# An antibody Fv against a TfoX N-terminal domain-containing protein

The surface this antibody covered was a stretch of beta strands, their adjoining loops and part of a helix. It belonged to a TfoX N-terminal domain-containing protein from Eubacteriales.

Here was the target: MGYPEDGVVQTWLDALQGLNVRVKKMFGCYCLYCDNQPVGWLHEGVLSLREVGLTYLPDHLKRPSPGDSIQEIPIPLDDCHCLWLPQAVQDTADRRKEQGKGPHERKSRG

And here was the starting Fv: VH: QVQLQESGPGLVKPSQTLSLTCSFSGFSLTDVRVGVGWIRQPSGKGLEWLAHIDSRDLKLYNPSLKSRLTISKDTSKNQVSLKITSVTAADTAVYFCARFLRAPFALDSWGQGTLVTVSS VL: DIQMTQSTSSLSASVGDRVTITCRASQSIGLLLNWYQQKPGKAVKLLIYWGNVLQSGVPSRFSGSGSGTDYTLTISSLQQEDFATYFCQQVSSTSMTFGQGTKLEIK

Structure prediction before any mutation:
Amino acid sequence: MGYPEDGVVQTWLDALQGLNVRVKKMFGCYCLYCDNQPVGWLHEGVLSLREVGLTYLPDHLKRPSPGDSIQEIPIPLDDCHCLWLPQAVQDTADRRKEQGKGPHERKSRG
Amino acid sequence: QVQLQESGPGLVKPSQTLSLTCSFSGFSLTDVRVGVGWIRQPSGKGLEWLAHIDSRDLKLYNPSLKSRLTISKDTSKNQVSLKITSVTAADTAVYFCARFLRAPFALDSWGQGTLVTVSS
Amino acid sequence: DIQMTQSTSSLSASVGDRVTITCRASQSIGLLLNWYQQKPGKAVKLLIYWGNVLQSGVPSRFSGSGSGTDYTLTISSLQQEDFATYFCQQVSSTSMTFGQGTKLEIK
Repeated sequence: MGYPEDGVVQTWLDALQGLNVRVKKMFGCYCLYCDNQPVGWLHEGVLSLREVGLTYLPDHLKRPSPGDSIQEIPIPLDDCHCLWLPQAVQDTADRRKEQGKGPHERKSRG
Repeated sequence: QVQLQESGPGLVKPSQTLSLTCSFSGFSLTDVRVGVGWIRQPSGKGLEWLAHIDSRDLKLYNPSLKSRLTISKDTSKNQVSLKITSVTAADTAVYFCARFLRAPFALDSWGQGTLVTVSS
Repeated sequence: DIQMTQSTSSLSASVGDRVTITCRASQSIGLLLNWYQQKPGKAVKLLIYWGNVLQSGVPSRFSGSGSGTDYTLTISSLQQEDFATYFCQQVSSTSMTFGQGTKLEIK
């Protein structure tokens, strides 16, 4: 009972058209992938995006403190058409890819 | 601060029901982002996940043990219980409870564990 | 069901060494993999989730890498306090299977 409705999942996917995204159904939620990186999850109509230190997100989003156990940014469905969202998802995937490389393979990114 | 503590009988006779209680503090099962899981470790062996319960009473069980397991919660007391029926020597293990974070799907805080021995 | 294999049951290293511990899944798990540290007499500690994300409060010398079926935990400069047993866990399926563990012994 935490799954978003099918129409809600499709609304998020439509908002991210143009990106290489997919969802994996989990128990009670969907895991959102971008470029084969897990970047967040969908639960009850909210996209909880992994906190990776993006500097351009709007102030109304409730961001975790560095010590918090949960390092996700909940994005309400009302924001799904905001201009910053596709870039936030793609940048999160890019930073996740950098985290997955061994130390000698990493490249500096801005 | 999140803390969890297991309590159990220490010694259980074969064929009986093993009952365990997890008492926790620093979070509540009113929070949809968290759940509580049970894990066991037989002596000299690895970890085996047993069961999970969350704030909405979603219950998940290890498929190989499902017929013998019952998980339940008392949200007002911050407690989760596990029962294992028809125990044998194979159920001798240290039993842990741990907080499950739904966001990363991880067990982020564990109890110290309690040893349960099934006497033969 | 998804089996998790840690082919090395134990290994020894010296303080300051770079150590890698491997874990293989029987099928792709899409980075839905956690790493845990177990020390005698201590509560088990979550180190890494989602394959490569460091849990809050875990030293930066720990890192995770890999994809698909093959994953590694790396300790870049081993410290005295890092001797422990390390377990991987898949969370791609509801069986949530652990690897058998790798014991790290410090010389």

All structures and binding effects were computed, and none was tested experimentally. HC and LC mark the binder's heavy and light chains, each numbered sequentially; residues without a chain label are the target's. Each design was built on, and compared with, the best so far, the incumbent.

## Design 1

We began with isoleucine in place of HC Arg33, which lay against Ile70, and valine in place of LC Gly30, whose backbone hydrogen-bonded to Tyr33. The variant behaved as a compromised binder in the prediction. No reliable pose emerged to explain why.

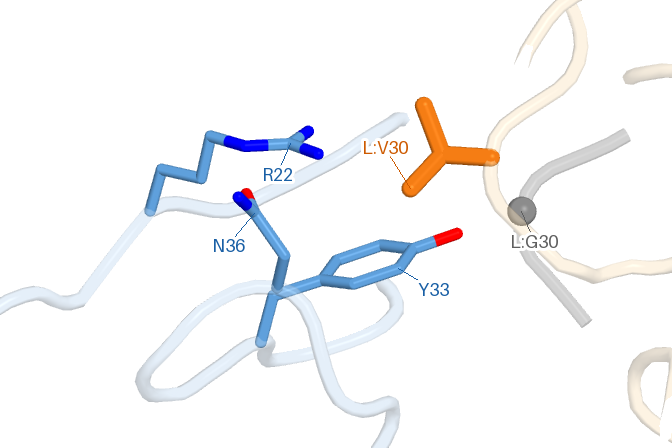
Valine (orange) in place of LC Gly30 (gray), with target Arg22, Tyr33 and Asn36 (blue). Only one of the repeated predictions is pictured each time, with dashes for its possible hydrogen bonds; only those that persist from model to model count as bonds in the text.

## Design 2

Next came leucine in place of HC Arg33, Ile70's neighbor, and tyrosine in place of LC Trp50, which touched Pro38, Trp41, Arg50 and Arg96. Given these, the Fv was expected to bind worse. Its placement was uncertain, and neither substitution could be singled out.

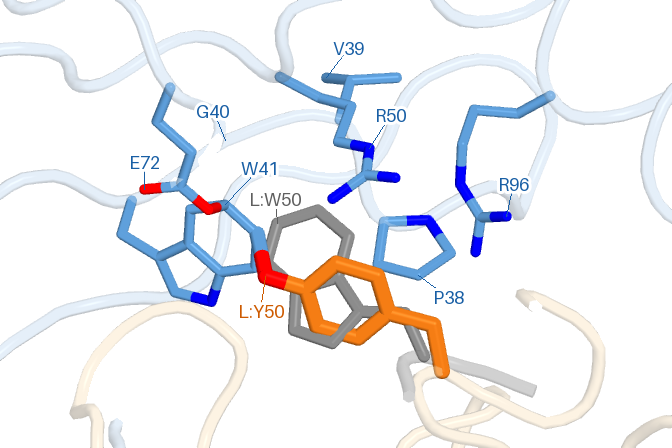
Tyrosine in place of LC Trp50, with target Pro38, Trp41, Arg50 and Arg96.

## Design 3

This design put asparagine in place of HC Arg56, salt-bridged to Glu44, and leucine in place of LC Asn52, which met Arg96, Gln99 and Gly100 on the helix. As modeled, it seemed to bind about as strongly as the incumbent, which stayed. The asparagine only grazed Glu44, and the leucine kept just Gly100, suggesting that the original polar contacts were dispensable.

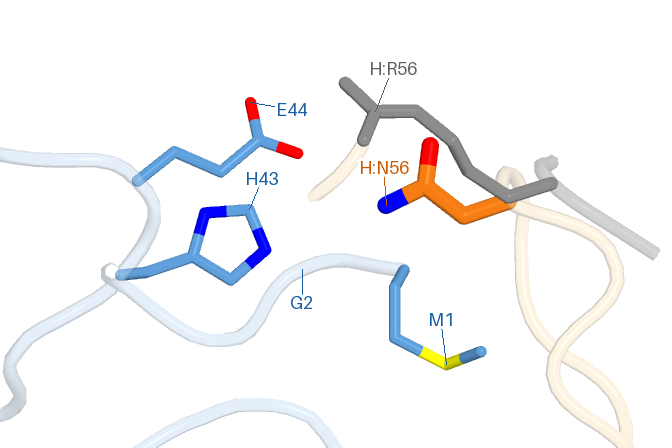
Asparagine in place of HC Arg56, with target Gly2, His43 and Glu44.

## Design 4

Then came aspartate in place of LC Gly30, backbone-bonded to Tyr33, and threonine in place of LC Ser92, which brushed Lys24 and Met26. The variant behaved as an improved binder in the model and became the incumbent. The aspartate kept the backbone bond, leaned on Tyr33 and formed salt bridges with Arg22 and Lys24, while the threonine made little contact. Charge pairing was the likely gain, though this design did not isolate it.

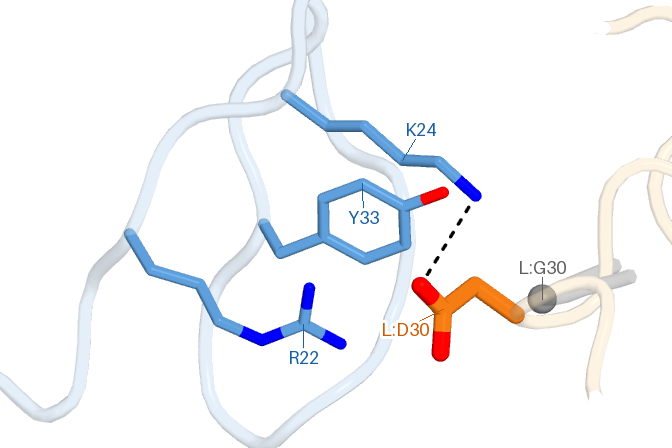
Aspartate in place of LC Gly30, with target Arg22, Lys24 and Tyr33.

## Design 5

A single substitution put leucine in place of LC Thr92, which skimmed Met26 and Phe27. With it, the Fv was predicted to bind far worse. There was no dependable pose to inspect; perhaps leucine overfilled a space that accepted serine and threonine.

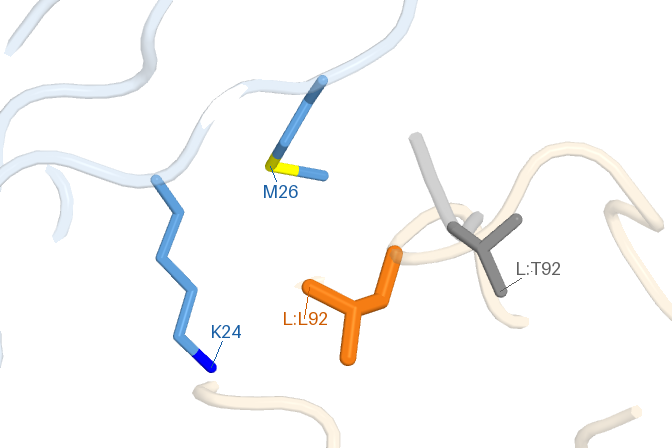
Leucine in place of LC Thr92, with target Lys24 and Met26.

## Design 6

Here we had glutamine in place of LC Trp50, which contacted Pro38, Trp41, Arg50 and Arg96, and tyrosine in place of LC Val53, which scarcely reached Arg50, Arg96 and Gln99. Predicted binding seemed about equal to the incumbent's, and neither was kept. Glutamine retained Pro38 and hydrogen-bonded to Arg96, while tyrosine lay along Arg96 and Gln99 and bonded to Arg96's backbone. The new ring may have compensated for the lost one.

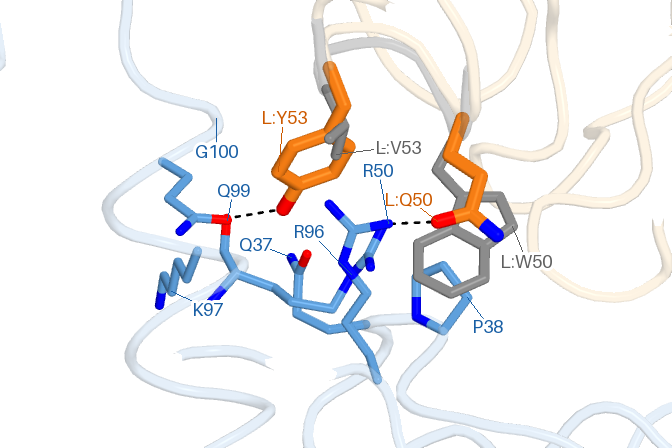
Glutamine in place of LC Trp50 and tyrosine in place of LC Val53, with target Pro38, Arg96 and Gln99.

## Design 7

This design put lysine in place of HC Arg33, then touching Ile70 and Glu72, and glycine in place of HC Leu101, also against Ile70. It behaved as a poorer binder in the calculation. Lysine met Trp41 and salt-bridged Glu72, but glycine made no lasting contact, and HC Arg99 lost its hydrogen bond to Ser69. A looser hold on that target loop plausibly outweighed the new bridge.

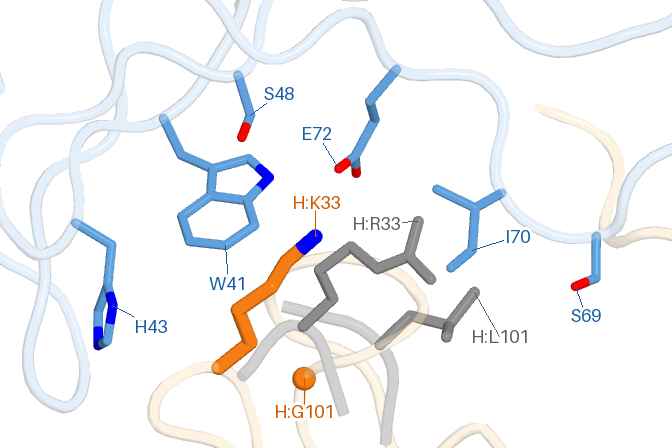
Lysine in place of HC Arg33 and glycine in place of HC Leu101, with target Trp41, Ile70 and Glu72.

## Design 8

Next was tyrosine in place of LC Asp30, the partner of Arg22, Lys24 and Tyr33. Given tyrosine, the Fv was expected to bind worse. The Tyr33 contacts survived but the salt bridges vanished, pointing to the value of the negative charge.

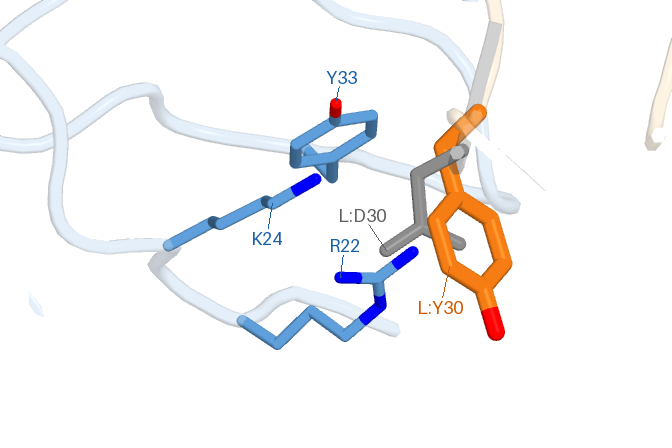
Tyrosine in place of LC Asp30, with target Arg22, Lys24 and Tyr33.

## Design 9

In CDR-H3 came isoleucine in place of HC Leu101, against Ile70, and methionine in place of HC Arg102, against Cys29, Trp41 and His43. The modeled variant seemed to bind about as strongly as the incumbent, which remained. Isoleucine kept Ile70 and methionine kept Trp41, so nonpolar contact apparently sufficed.

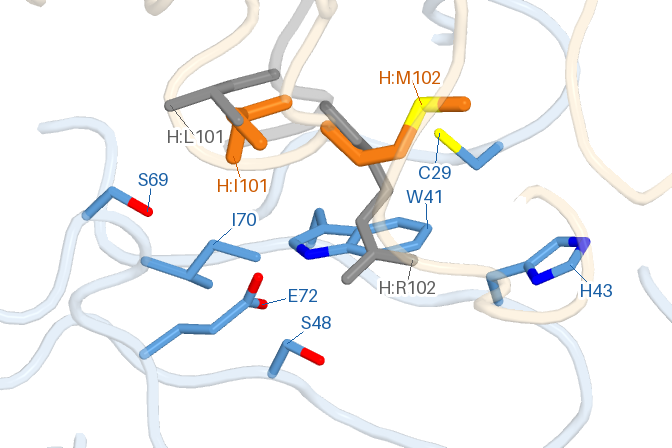
Isoleucine in place of HC Leu101 and methionine in place of HC Arg102, with target Trp41, His43 and Ile70.

## Design 10

We then had valine in place of HC Leu58, which rested on Phe27, and isoleucine in place of LC Ser95, which grazed the same ring. The variant behaved as a compromised binder in the model. Valine merely brushed Met1, and isoleucine still hardly reached Phe27. Shortening the leucine may have cost useful packing.

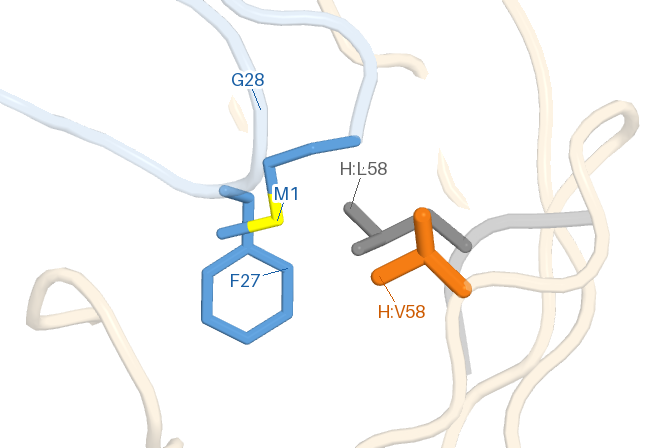
Valine in place of HC Leu58, with target Met1, Phe27 and Gly28.

## Design 11

In CDR-H2 came serine in place of HC His52, another neighbor of Phe27. With serine, the Fv was predicted to bind better, and it became the incumbent. Serine still touched Phe27, and HC Asp54 joined it, while LC Val91 and LC Met96 lost that contact. The smaller side chain may have let the ring settle toward the heavy chain.

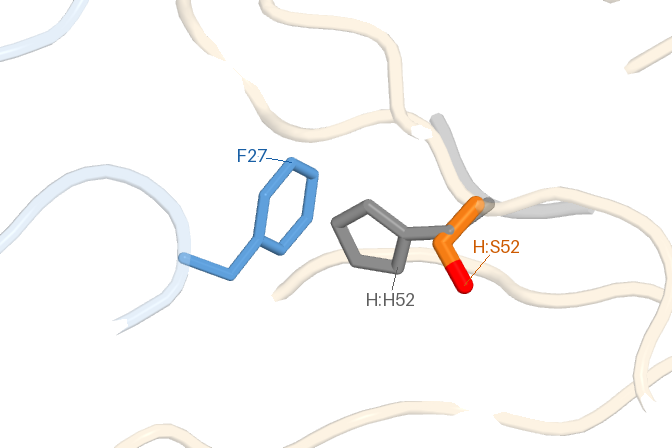
Serine in place of HC His52, with target Phe27.

## Design 12

This design put arginine in place of LC Asp30, salt-bridged to Arg22 and Lys24, and aspartate in place of LC Val91, which sat against Met26. By prediction, it seemed to bind far less strongly than the incumbent. Arginine lost the bridges and brought positive charge near Arg22, while aspartate scarcely met Met26. Repulsion and a charge in nonpolar surroundings could both have contributed.

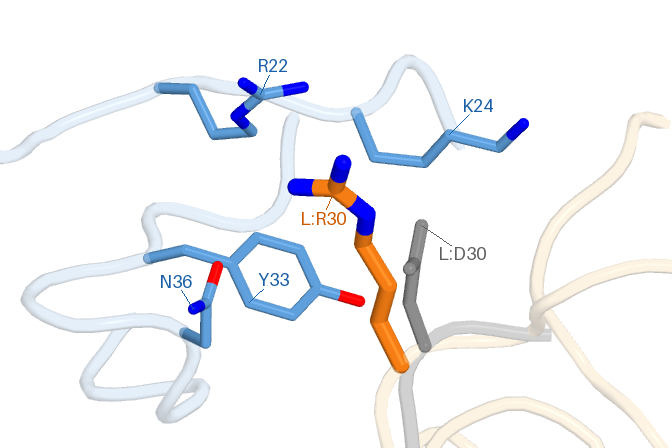
Arginine in place of LC Asp30, with target Arg22, Lys24 and Tyr33.

## Design 13

Next was methionine in place of LC Leu32, nestled among Met26, Tyr33 and Pro38. The variant behaved as a weaker binder in the prediction. Methionine held only Met26, suggesting that branched leucine fitted this patch of strands better.

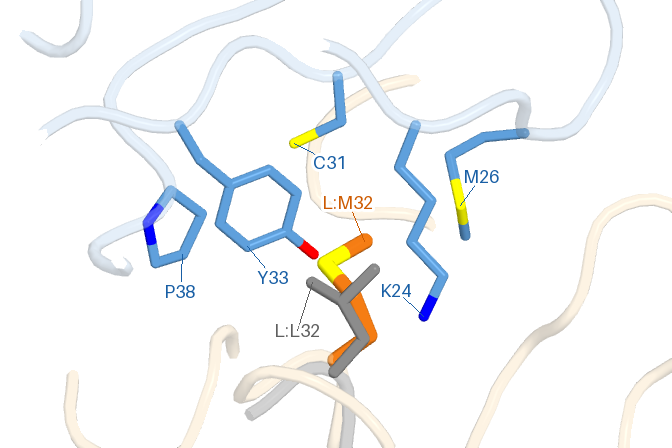
Methionine in place of LC Leu32, with target Met26, Tyr33 and Pro38.

## Design 14

Here we had leucine in place of HC Gly35 and methionine in place of HC Pro104; neither original residue touched the target consistently. Given both, the Fv was expected to bind better, and it became the incumbent. Leucine reached Phe27, as did framework HC Trp49, whereas methionine only skimmed Ser69. Filling space around Phe27 was a plausible cause, although removing proline might also have reshaped CDR-H3.

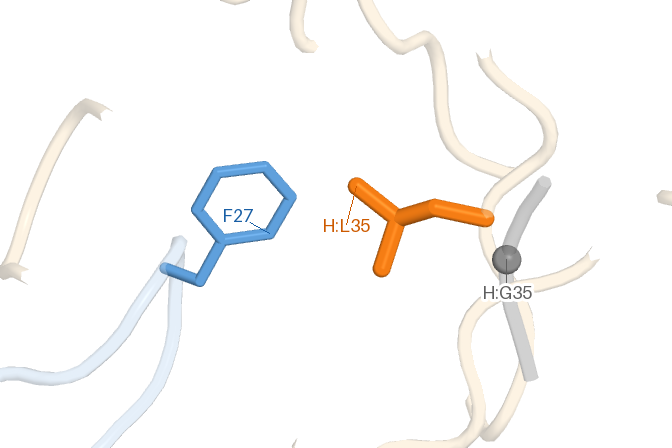
Leucine in place of HC Gly35, with target Phe27.

## Design 15

Then came phenylalanine in place of HC Leu101, still against Ile70. As computed, the variant seemed to bind less strongly than the incumbent. Phenylalanine also touched Ile70, so the contacts left the result unexplained.

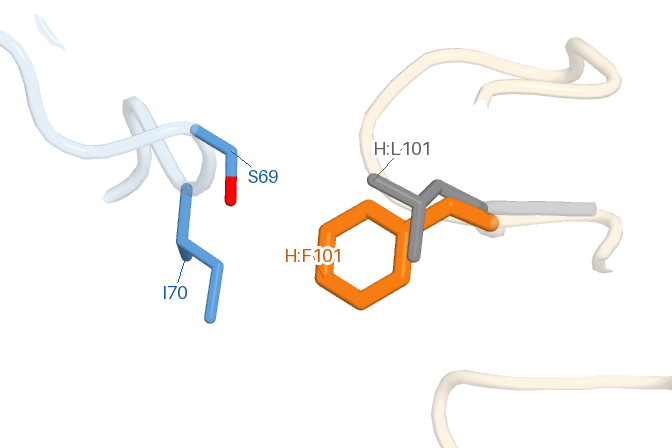
Phenylalanine in place of HC Leu101, with target Ser69 and Ile70.

## Design 16

This design put leucine in place of HC Phe100, against Phe27, and alanine in place of LC Ser93, which touched Lys25 and bonded backbone to backbone with Phe27. It behaved as a compromised binder in the model. Both new residues kept those contacts. Others shifted, with LC Trp50 losing Val39 and its bond to Arg96, but no clear cause emerged.

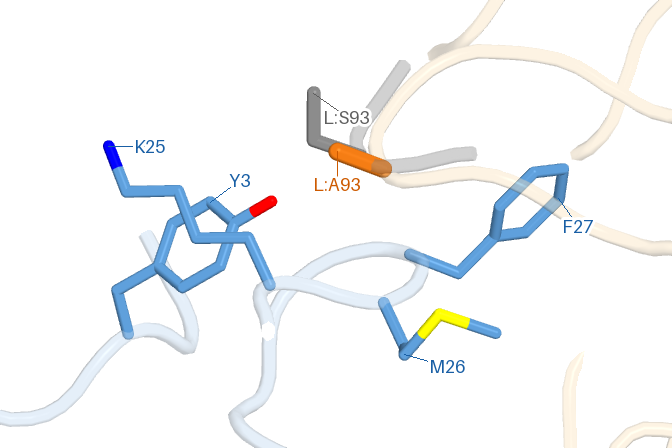
Alanine in place of LC Ser93, with target Lys25, Met26 and Phe27.

## What the target wanted

The overall best was design 14, predicted to bind far better than the start. It carried HC Leu35, HC Ser52, HC Met104, LC Asp30 and LC Thr92.

Its sequence was: VH: QVQLQESGPGLVKPSQTLSLTCSFSGFSLTDVRVLVGWIRQPSGKGLEWLASIDSRDLKLYNPSLKSRLTISKDTSKNQVSLKITSVTAADTAVYFCARFLRAMFALDSWGQGTLVTVSS VL: DIQMTQSTSSLSASVGDRVTITCRASQSIDLLLNWYQQKPGKAVKLLIYWGNVLQSGVPSRFSGSGSGTDYTLTISSLQQEDFATYFCQQVTSTSMTFGQGTKLEIK

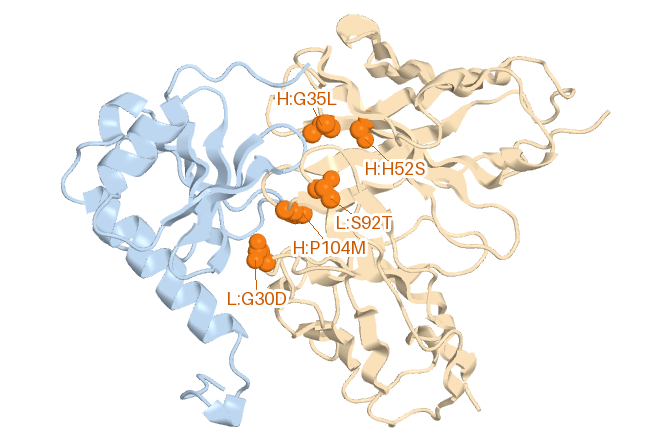
The final complex, with the target pale blue, the binder pale orange and side chains differing from the start as orange spheres.

The predictions favored a largely hydrophobic pocket around Phe27, lined by HC Leu35, HC Trp49, HC Leu60, HC Phe100 and LC Met96, with little bulk at HC Ser52. Along the strands, they favored acidic LC Asp30 facing Arg22 and Lys24, and branched LC Leu32 among Met26, Tyr33 and Pro38. Nonpolar LC Val91 and HC Phe105 also covered Met26.

Beside Ile70, they favored leucine or isoleucine at HC position 101, and perhaps HC Arg33, though it was never changed alone. The Glu44 salt bridge and the contacts along the helix appeared more forgiving.

They argued against tyrosine at LC position 30, methionine at LC 32, phenylalanine at HC 101 and especially leucine at LC 92. Positive charge at LC 30 combined with negative charge at LC 91 was also strongly disfavored.